Nanobody mutations at a helix-turn-helix protein from Clostridium paraputrificum

A surface that mixes charged, amide and hydrophobic side chains poses a double problem: a binder must cover the nonpolar groups while replacing the hydrogen bonds that the polar ones made with water. The site examined here, formed by helices and loops of a helix-turn-helix domain-containing protein from Clostridium paraputrificum, was such a surface. All structures and effects reported below came from a computational model and remain predictions, untested by experiment.

Target sequence: MTQGEKLQKLIEDCFNGDRGECASILGISESTVSRIINGNNKPGRSVIAKIMNYCNENNIDFNKYLSF

Starting nanobody (VHH): QVQLQESGGGLVQPGGSLRLSCAASGTTYGIKSMGWYRQAPGKERELVASIYIGGSIKYAESVEGRFTISRDNVKNTLYLQMNSLKPEDTAMYYCRDLISDSWGQGTQVTVSS

Predicted structure:
Amino acid sequence: MTQGEKLQKLIEDCFNGDRGECASILGISESTVSRIINGNNKPGRSVIAKIMNYCNENNIDFNKYLSF
Amino acid sequence: QVQLQESGGGLVQPGGSLRLSCAASGTTYGIKSMGWYRQAPGKERELVASIYIGGSIKYAESVEGRFTISRDNVKNTLYLQMNSLKPEDTAMYYCRDLISDSWGQGTQVTVSS
């Protein structure tokens, strides 16, 4: 799975498919979420850290939602 | 591997109530995002209710106001309180862990006069 596909899966699994809720909770812009999902941007270090922190705070294996 | 076991189904008259339980085992993360699905004979499996990590809840339009999803993270158990049951609620009910994509075996609910 690409990183965009993994982010979409996170949104579906944790945020009921709501990109806006995902963006708000992760502390990133909704446009950033959309660009990553569409494959236009790779997530930078800040976005990766926010996804990782969210997973850690919720006792989720972040490897399910991040590509390394 | 998350393993899910539903219970609490049965035969009930219209207007009656049932409480379904889904016991989860084999999870290192506990139950987080979970859902109840149902499948009536000749129909596709459909979402009934889901609860997400942040606490947001989704109901199928046909059950909203009558069914309540909840979870107990101490017992690793998901619940579905079903009130004001109708014959069209008759189906096999399945528990799903949305993160592991694991399914239970199902529990039958039959609503008949």

Residues were numbered sequentially along each chain, not by an antibody scheme. At the outset, binder Tyr29 in CDR1 lay against target Asn59, and Ser33 hydrogen-bonded to the backbone of target Asp13. In CDR2, Tyr52 covered target Asp13, Cys14 and Asn16, and Ile53 met Cys14. In CDR3, Ile99 rested on target Ile60 and Lys64. Each design was compared with its parent, the best design up to that point. All mutations were in the binder.

The CDR3 mutation p.Leu98Ile was predicted to be helpful and was carried forward. Leucine had only grazed target Asp13, whereas isoleucine packed against it. Moving the branch closer to the backbone probably placed the same hydrophobic bulk where the target could reach it.

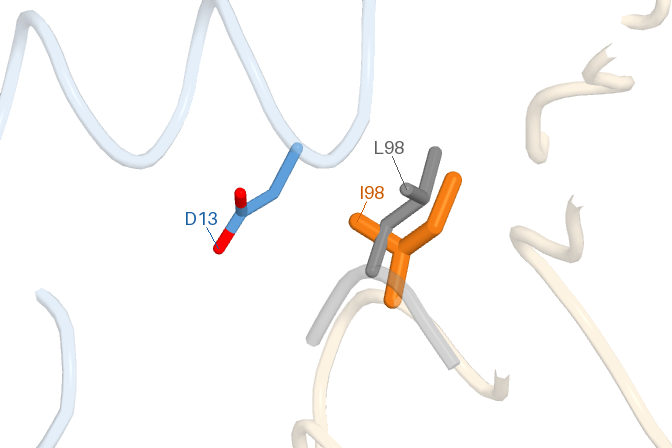
The mutation p.Leu98Ile beside target Asp13, with the old side chain in gray, the new one in orange and target residues in blue. Each close-up shows one of several predicted models, with close polar atoms joined by dashes; the description keeps to bonds found in a majority of the models.

With p.Ser33Ala+p.Tyr52Leu, the nanobody was far less likely to bind, by the model, and no reliable pose emerged. Alanine lacked the hydroxyl for bonding to the target Asp13 backbone, and leucine replaced a ring that had spanned Asp13, Cys14 and Asn16. Either loss could have been responsible.

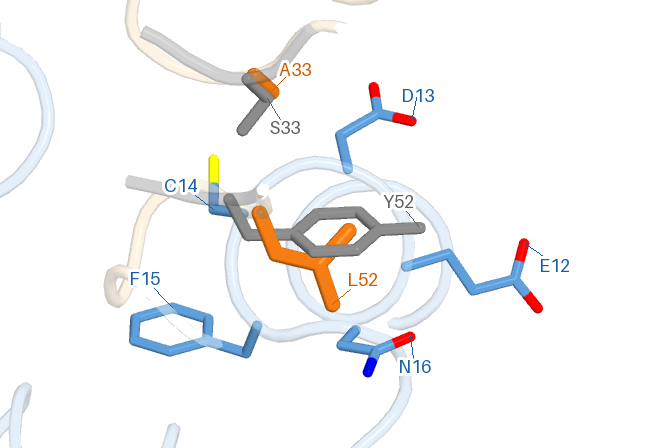
The mutations p.Ser33Ala+p.Tyr52Leu, overlaid on the parent's pose, near target Asp13, Cys14 and Asn16.

In CDR2, p.Ser56Lys was predicted to weaken binding. Serine had scarcely reached target Asn16, while lysine lay against target Glu21 and formed a salt bridge with it. Binder Ile53 also gained contact with target Ile60. These gains did not explain the result, although desolvating two charges can cost more than pairing them returns.

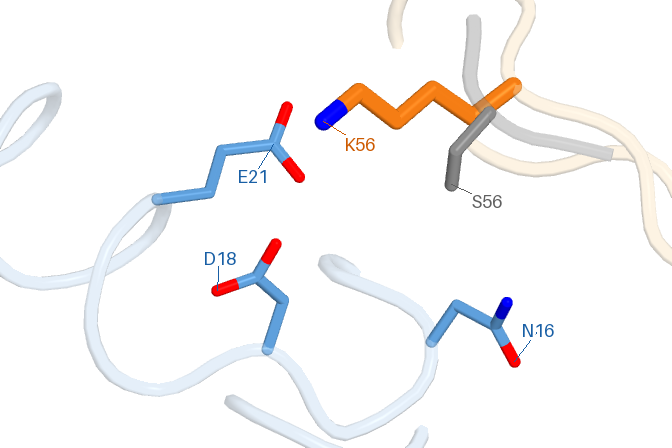
The mutation p.Ser56Lys with target Asn16, Asp18 and Glu21.

The CDR2 pair p.Tyr52Ser+p.Lys58Arg was predicted to stabilize the complex, and this design became the parent. Ser52 gave up the tyrosine's contacts and sat against target Phe15. Where lysine had merely brushed target Asn16, Arg58 packed against it, hydrogen-bonded to its backbone and formed a salt bridge with target Glu12. Binder Ser50 and Ser56 gained hydrogen bonds to Asn16, and Ser56 another to Glu21. Removing the ring may have let the loop settle closer, while a guanidinium group can serve several acceptors at once, but neither mutation was tested alone.

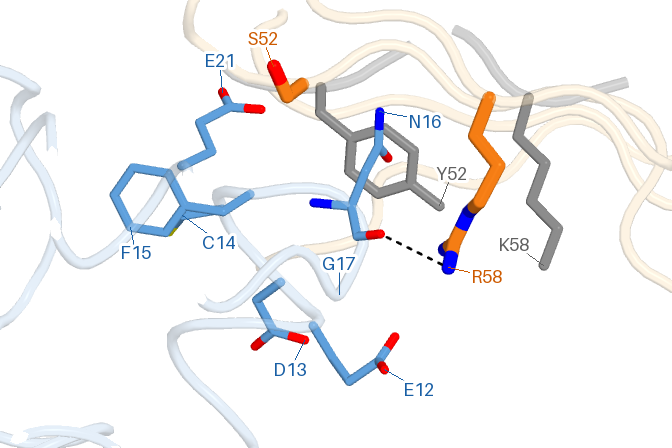
The mutations p.Tyr52Ser+p.Lys58Arg with target Glu12, Phe15, Asn16 and Glu21.

For p.Tyr29Lys+p.Lys32Gln in CDR1, the model predicted much worse binding and found no dependable pose. In the parent, Tyr29 had leaned on target Asn59, and Lys32 had lightly touched Asn58 and Asn59. Losing the flat aromatic surface was a plausible cause, though not separable from the change at position 32.

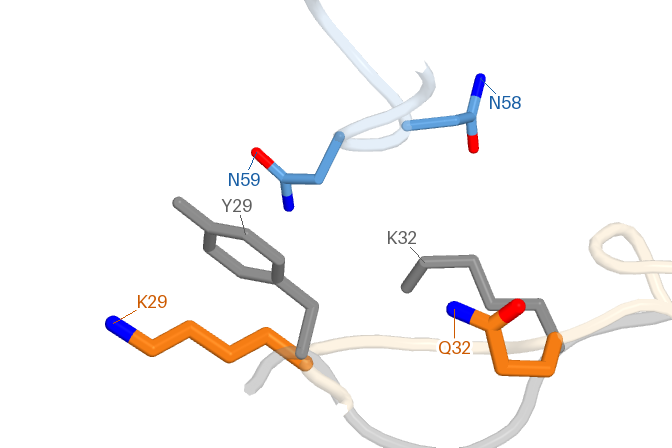
The mutations p.Tyr29Lys+p.Lys32Gln, superimposed on the parent's pose, beside target Asn58 and Asn59.

The design carrying p.Ile98Tyr was predicted to bind more weakly. Tyrosine still contacted target Asp13, and new hydrogen bonds joined binder Lys32 to target Asn58 and binder Ser52 to target Glu21. However, binder Arg58 lost its salt bridge to Glu12, and Ile99 its packing on target Lys64. The larger ring may have shifted the nanobody at the expense of those contacts.

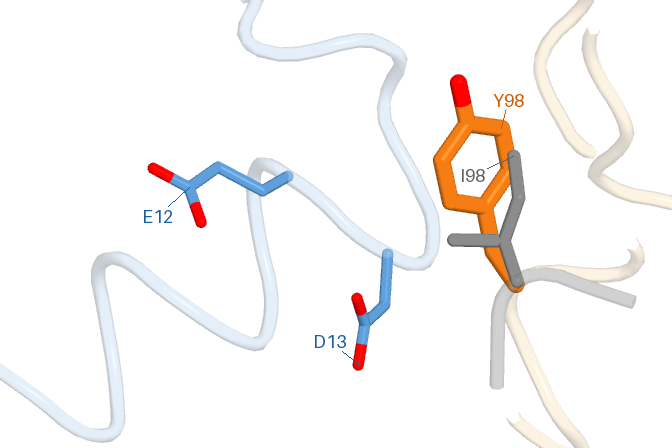
The mutation p.Ile98Tyr next to target Glu12 and Asp13.

Introducing p.Ser52His was predicted to be very harmful, leaving no credible pose. Serine had fitted against target Phe15, and an imidazole may have crowded the arrangement around it. Size alone was an incomplete explanation, since tyrosine had been accommodated here before the CDR2 contacts rearranged.

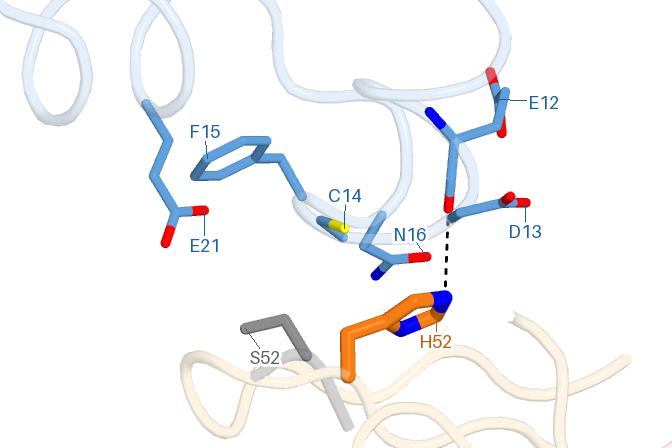
The mutation p.Ser52His near target Cys14, Phe15 and Asn16.

Also in CDR2, p.Gly54His made the nanobody far more likely to bind, by the model, and was retained in the new parent. Glycine had made no lasting contact. Histidine packed against target Phe15, Ile25 and Tyr54 and hydrogen-bonded to that tyrosine. Binder Lys32 additionally reached target Ile60, and Ile99 reached Cys14. The imidazole appeared to suit this patch by offering both a flat face for hydrophobic neighbors and a nitrogen for a polar partner.

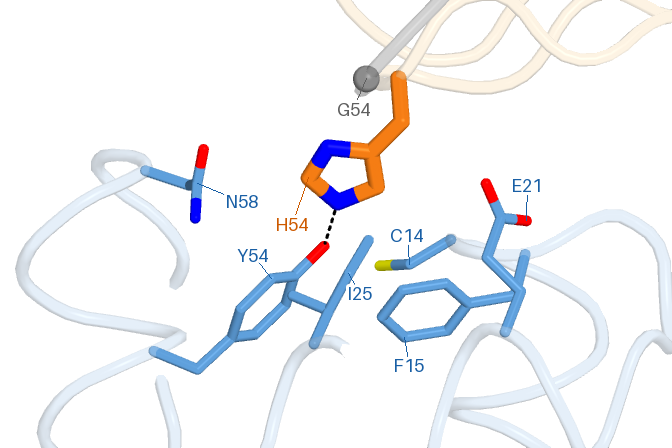
The mutation p.Gly54His with target Phe15, Ile25 and Tyr54.

The combination p.His54Val+p.Arg58Lys was predicted to destabilize the complex severely. Valine touched target Glu21 and Ile25 but lost Phe15 and Tyr54. Lysine, despite keeping the positive charge, lost the Glu12 salt bridge and the bond to the Asn16 backbone. Binder Lys32 also came away from target Asn59 and Ile60, and Ile53 from target Asn58.

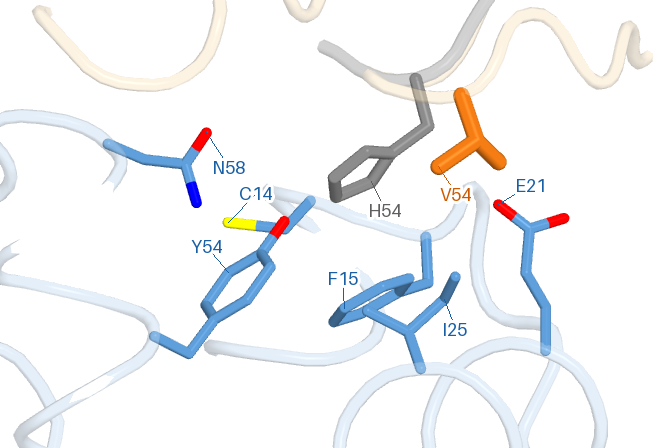
The mutation p.His54Val with target Phe15, Glu21, Ile25 and Tyr54.

Much weaker binding was predicted for p.Arg58Tyr+p.Ile98Asn. The uncharged tyrosine could not form a salt bridge with target Glu12 and only skimmed Asn16, while Asn98 stayed against target Asp13. Binder Lys32 and Ile53 again lost their contacts with target residues 58 to 60. The contacts pointed toward the missing arginine, but a cost from the more polar residue 98 could not be excluded.

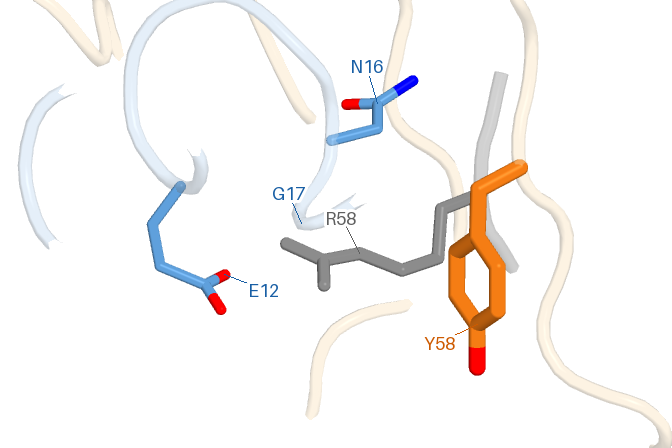
The mutation p.Arg58Tyr with target Glu12, Asn16 and Gly17.

The p.Ser33Thr+p.Ser52Gly design was predicted to bind worse. Threonine preserved the hydrogen bond to the target Asp13 backbone, but glycine lost Phe15 and barely reached Asn16. Binder Ile99 traded target Cys14 and Lys64 for Asp13, and Ile53 left target Asn58, although Arg58 gained a hydrogen bond to Asn16. The added methyl group or the missing side chain could each have disturbed the fit.

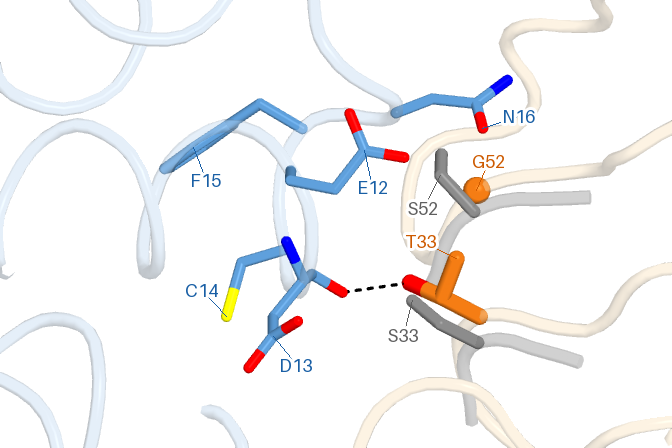
The mutations p.Ser33Thr+p.Ser52Gly with target Asp13, Phe15 and Asn16.

On its own, p.His54Val was predicted to be strongly destabilizing. Valine contacted only target Glu21, abandoning Phe15, Ile25 and Tyr54. Binder Lys32 and Ile53 lost the same packing as in the earlier valine design, though Lys32 gained a bond to the target Asn58 backbone. Removing histidine was thus sufficient for a large predicted loss even with arginine in place, suggesting that this patch required more than a small hydrophobic group.

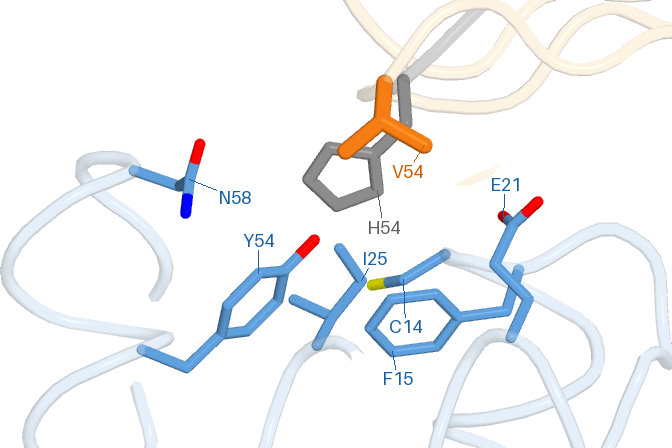
The mutation p.His54Val near target Phe15, Glu21, Ile25 and Tyr54.

By the model, p.Tyr29Lys+p.Ser56Gly left the nanobody much less likely to bind. Lys29 still lay against target Asn59, and Gly56 kept the backbone hydrogen bond to target Asn16, so the contacts offered no explanation. Both designs containing Lys29 fared very poorly, but each carried a second mutation.

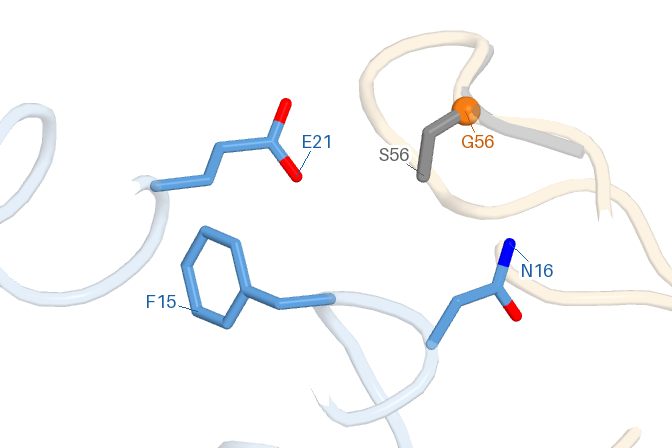
The mutation p.Ser56Gly with target Phe15, Asn16 and Glu21.

The CDR2 mutation p.Ile57Trp was predicted to be harmful. Like isoleucine, tryptophan made only glancing contact with target Asn16. The indole added bulk without adding interface, and the cause of the decline was not evident.

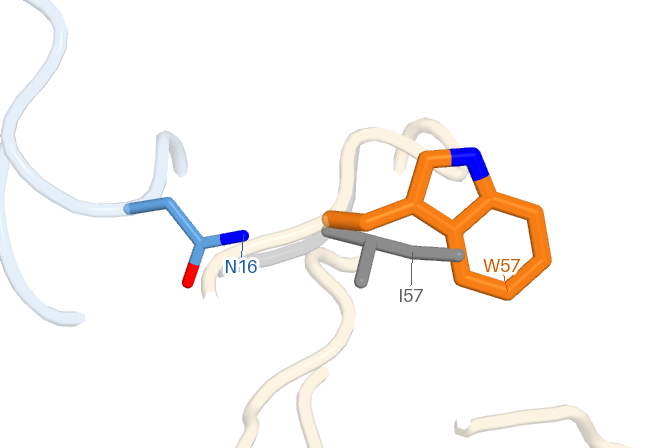
The mutation p.Ile57Trp beside target Asn16.

With p.Ser52Tyr+p.Ile53Ser, predicted binding was far weaker. Tyrosine regained its original contacts with target Asp13, Cys14 and Asn16 in place of Phe15, while Ser53 kept Cys14 but lost target Asn58. The hydrogen bond from binder Ser50 to Asn16 disappeared, as did the packing of Lys32. The ring may have undone the closer CDR2 fit, though the shortened residue 53 could also have contributed.

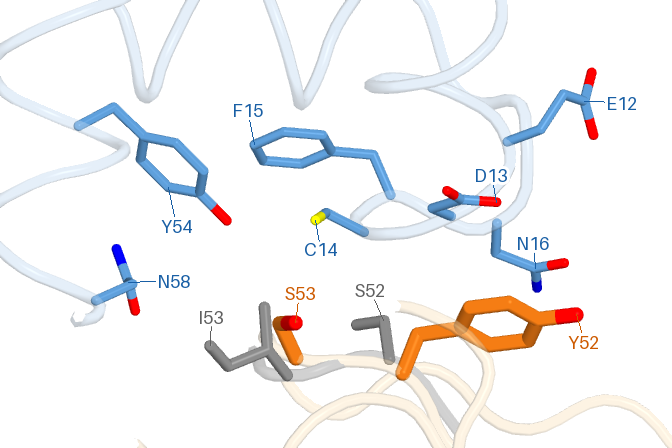
The mutations p.Ser52Tyr+p.Ile53Ser with target Asp13, Cys14, Phe15, Asn16 and Asn58.

The model predicted that p.Ser33Leu would greatly destabilize the complex, and it yielded no trustworthy pose. Leucine put a bulky hydrocarbon where serine had hydrogen-bonded to the target Asp13 backbone. Together with the alanine and threonine designs, this suggested a need for a small hydroxyl-bearing residue.

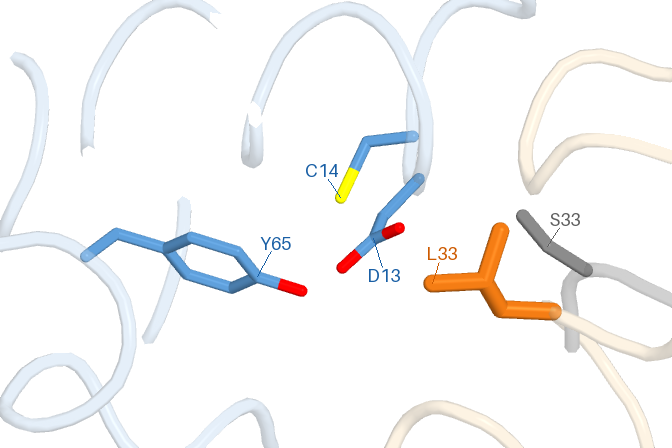
The mutation p.Ser33Leu near target Asp13, Cys14 and Tyr65.

The exchange p.Ile57Leu was predicted to be harmless but of no clear benefit, and the parent was kept. Both isomers hardly touched target Asn16, consistent with a peripheral position that tolerated similarly sized aliphatic side chains.

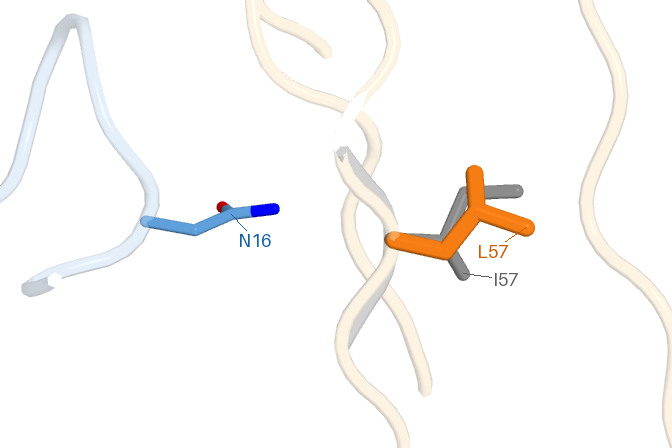
The mutation p.Ile57Leu next to target Asn16.

The best design overall carried p.Tyr52Ser+p.Gly54His+p.Lys58Arg+p.Leu98Ile. It was predicted to bind far better than the starting nanobody, with a confidently modelled interface.

Final sequence: QVQLQESGGGLVQPGGSLRLSCAASGTTYGIKSMGWYRQAPGKERELVASISIHGSIRYAESVEGRFTISRDNVKNTLYLQMNSLKPEDTAMYYCRDIISDSWGQGTQVTVSS

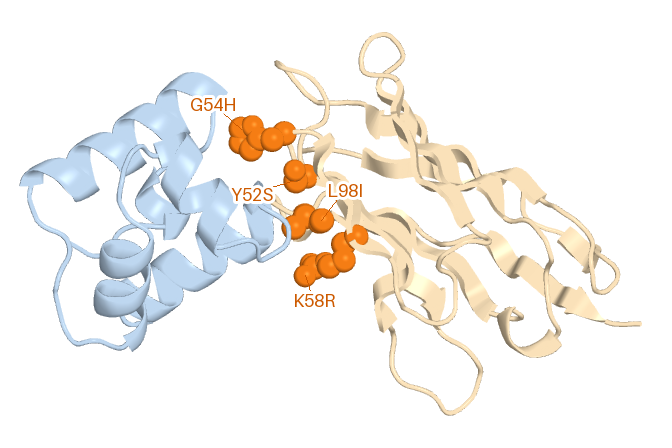
The final complex, with the target in pale blue, the binder in pale orange and side chains that differ from the start as orange spheres.

For this target, the predictions favored a CDR2 with histidine at position 54, packing and hydrogen-bonding at the target's Phe15, Ile25 and Tyr54 patch, and arginine at 58, linking target Glu12 with the Asn16 backbone. They favored serine at 52 against target Phe15, with binder Ser50 and the Ser56 backbone bonding to Asn16. In CDR1, Ser33 supplied a hydroxyl to the target Asp13 backbone, while Tyr29 and Lys32 covered the Asn59 loop. Isoleucines at binder positions 53, 98 and 99 provided packing around target Asp13, Cys14, Ile60 and Lys64.

The predictions disfavored leucine at 33, histidine at 52, valine at 54, lysine at 56 despite its salt bridge, and large aromatic rings at 57 or 98. Replacing Tyr29, Ile53 or Arg58 also appeared risky, although that evidence came only from paired mutations.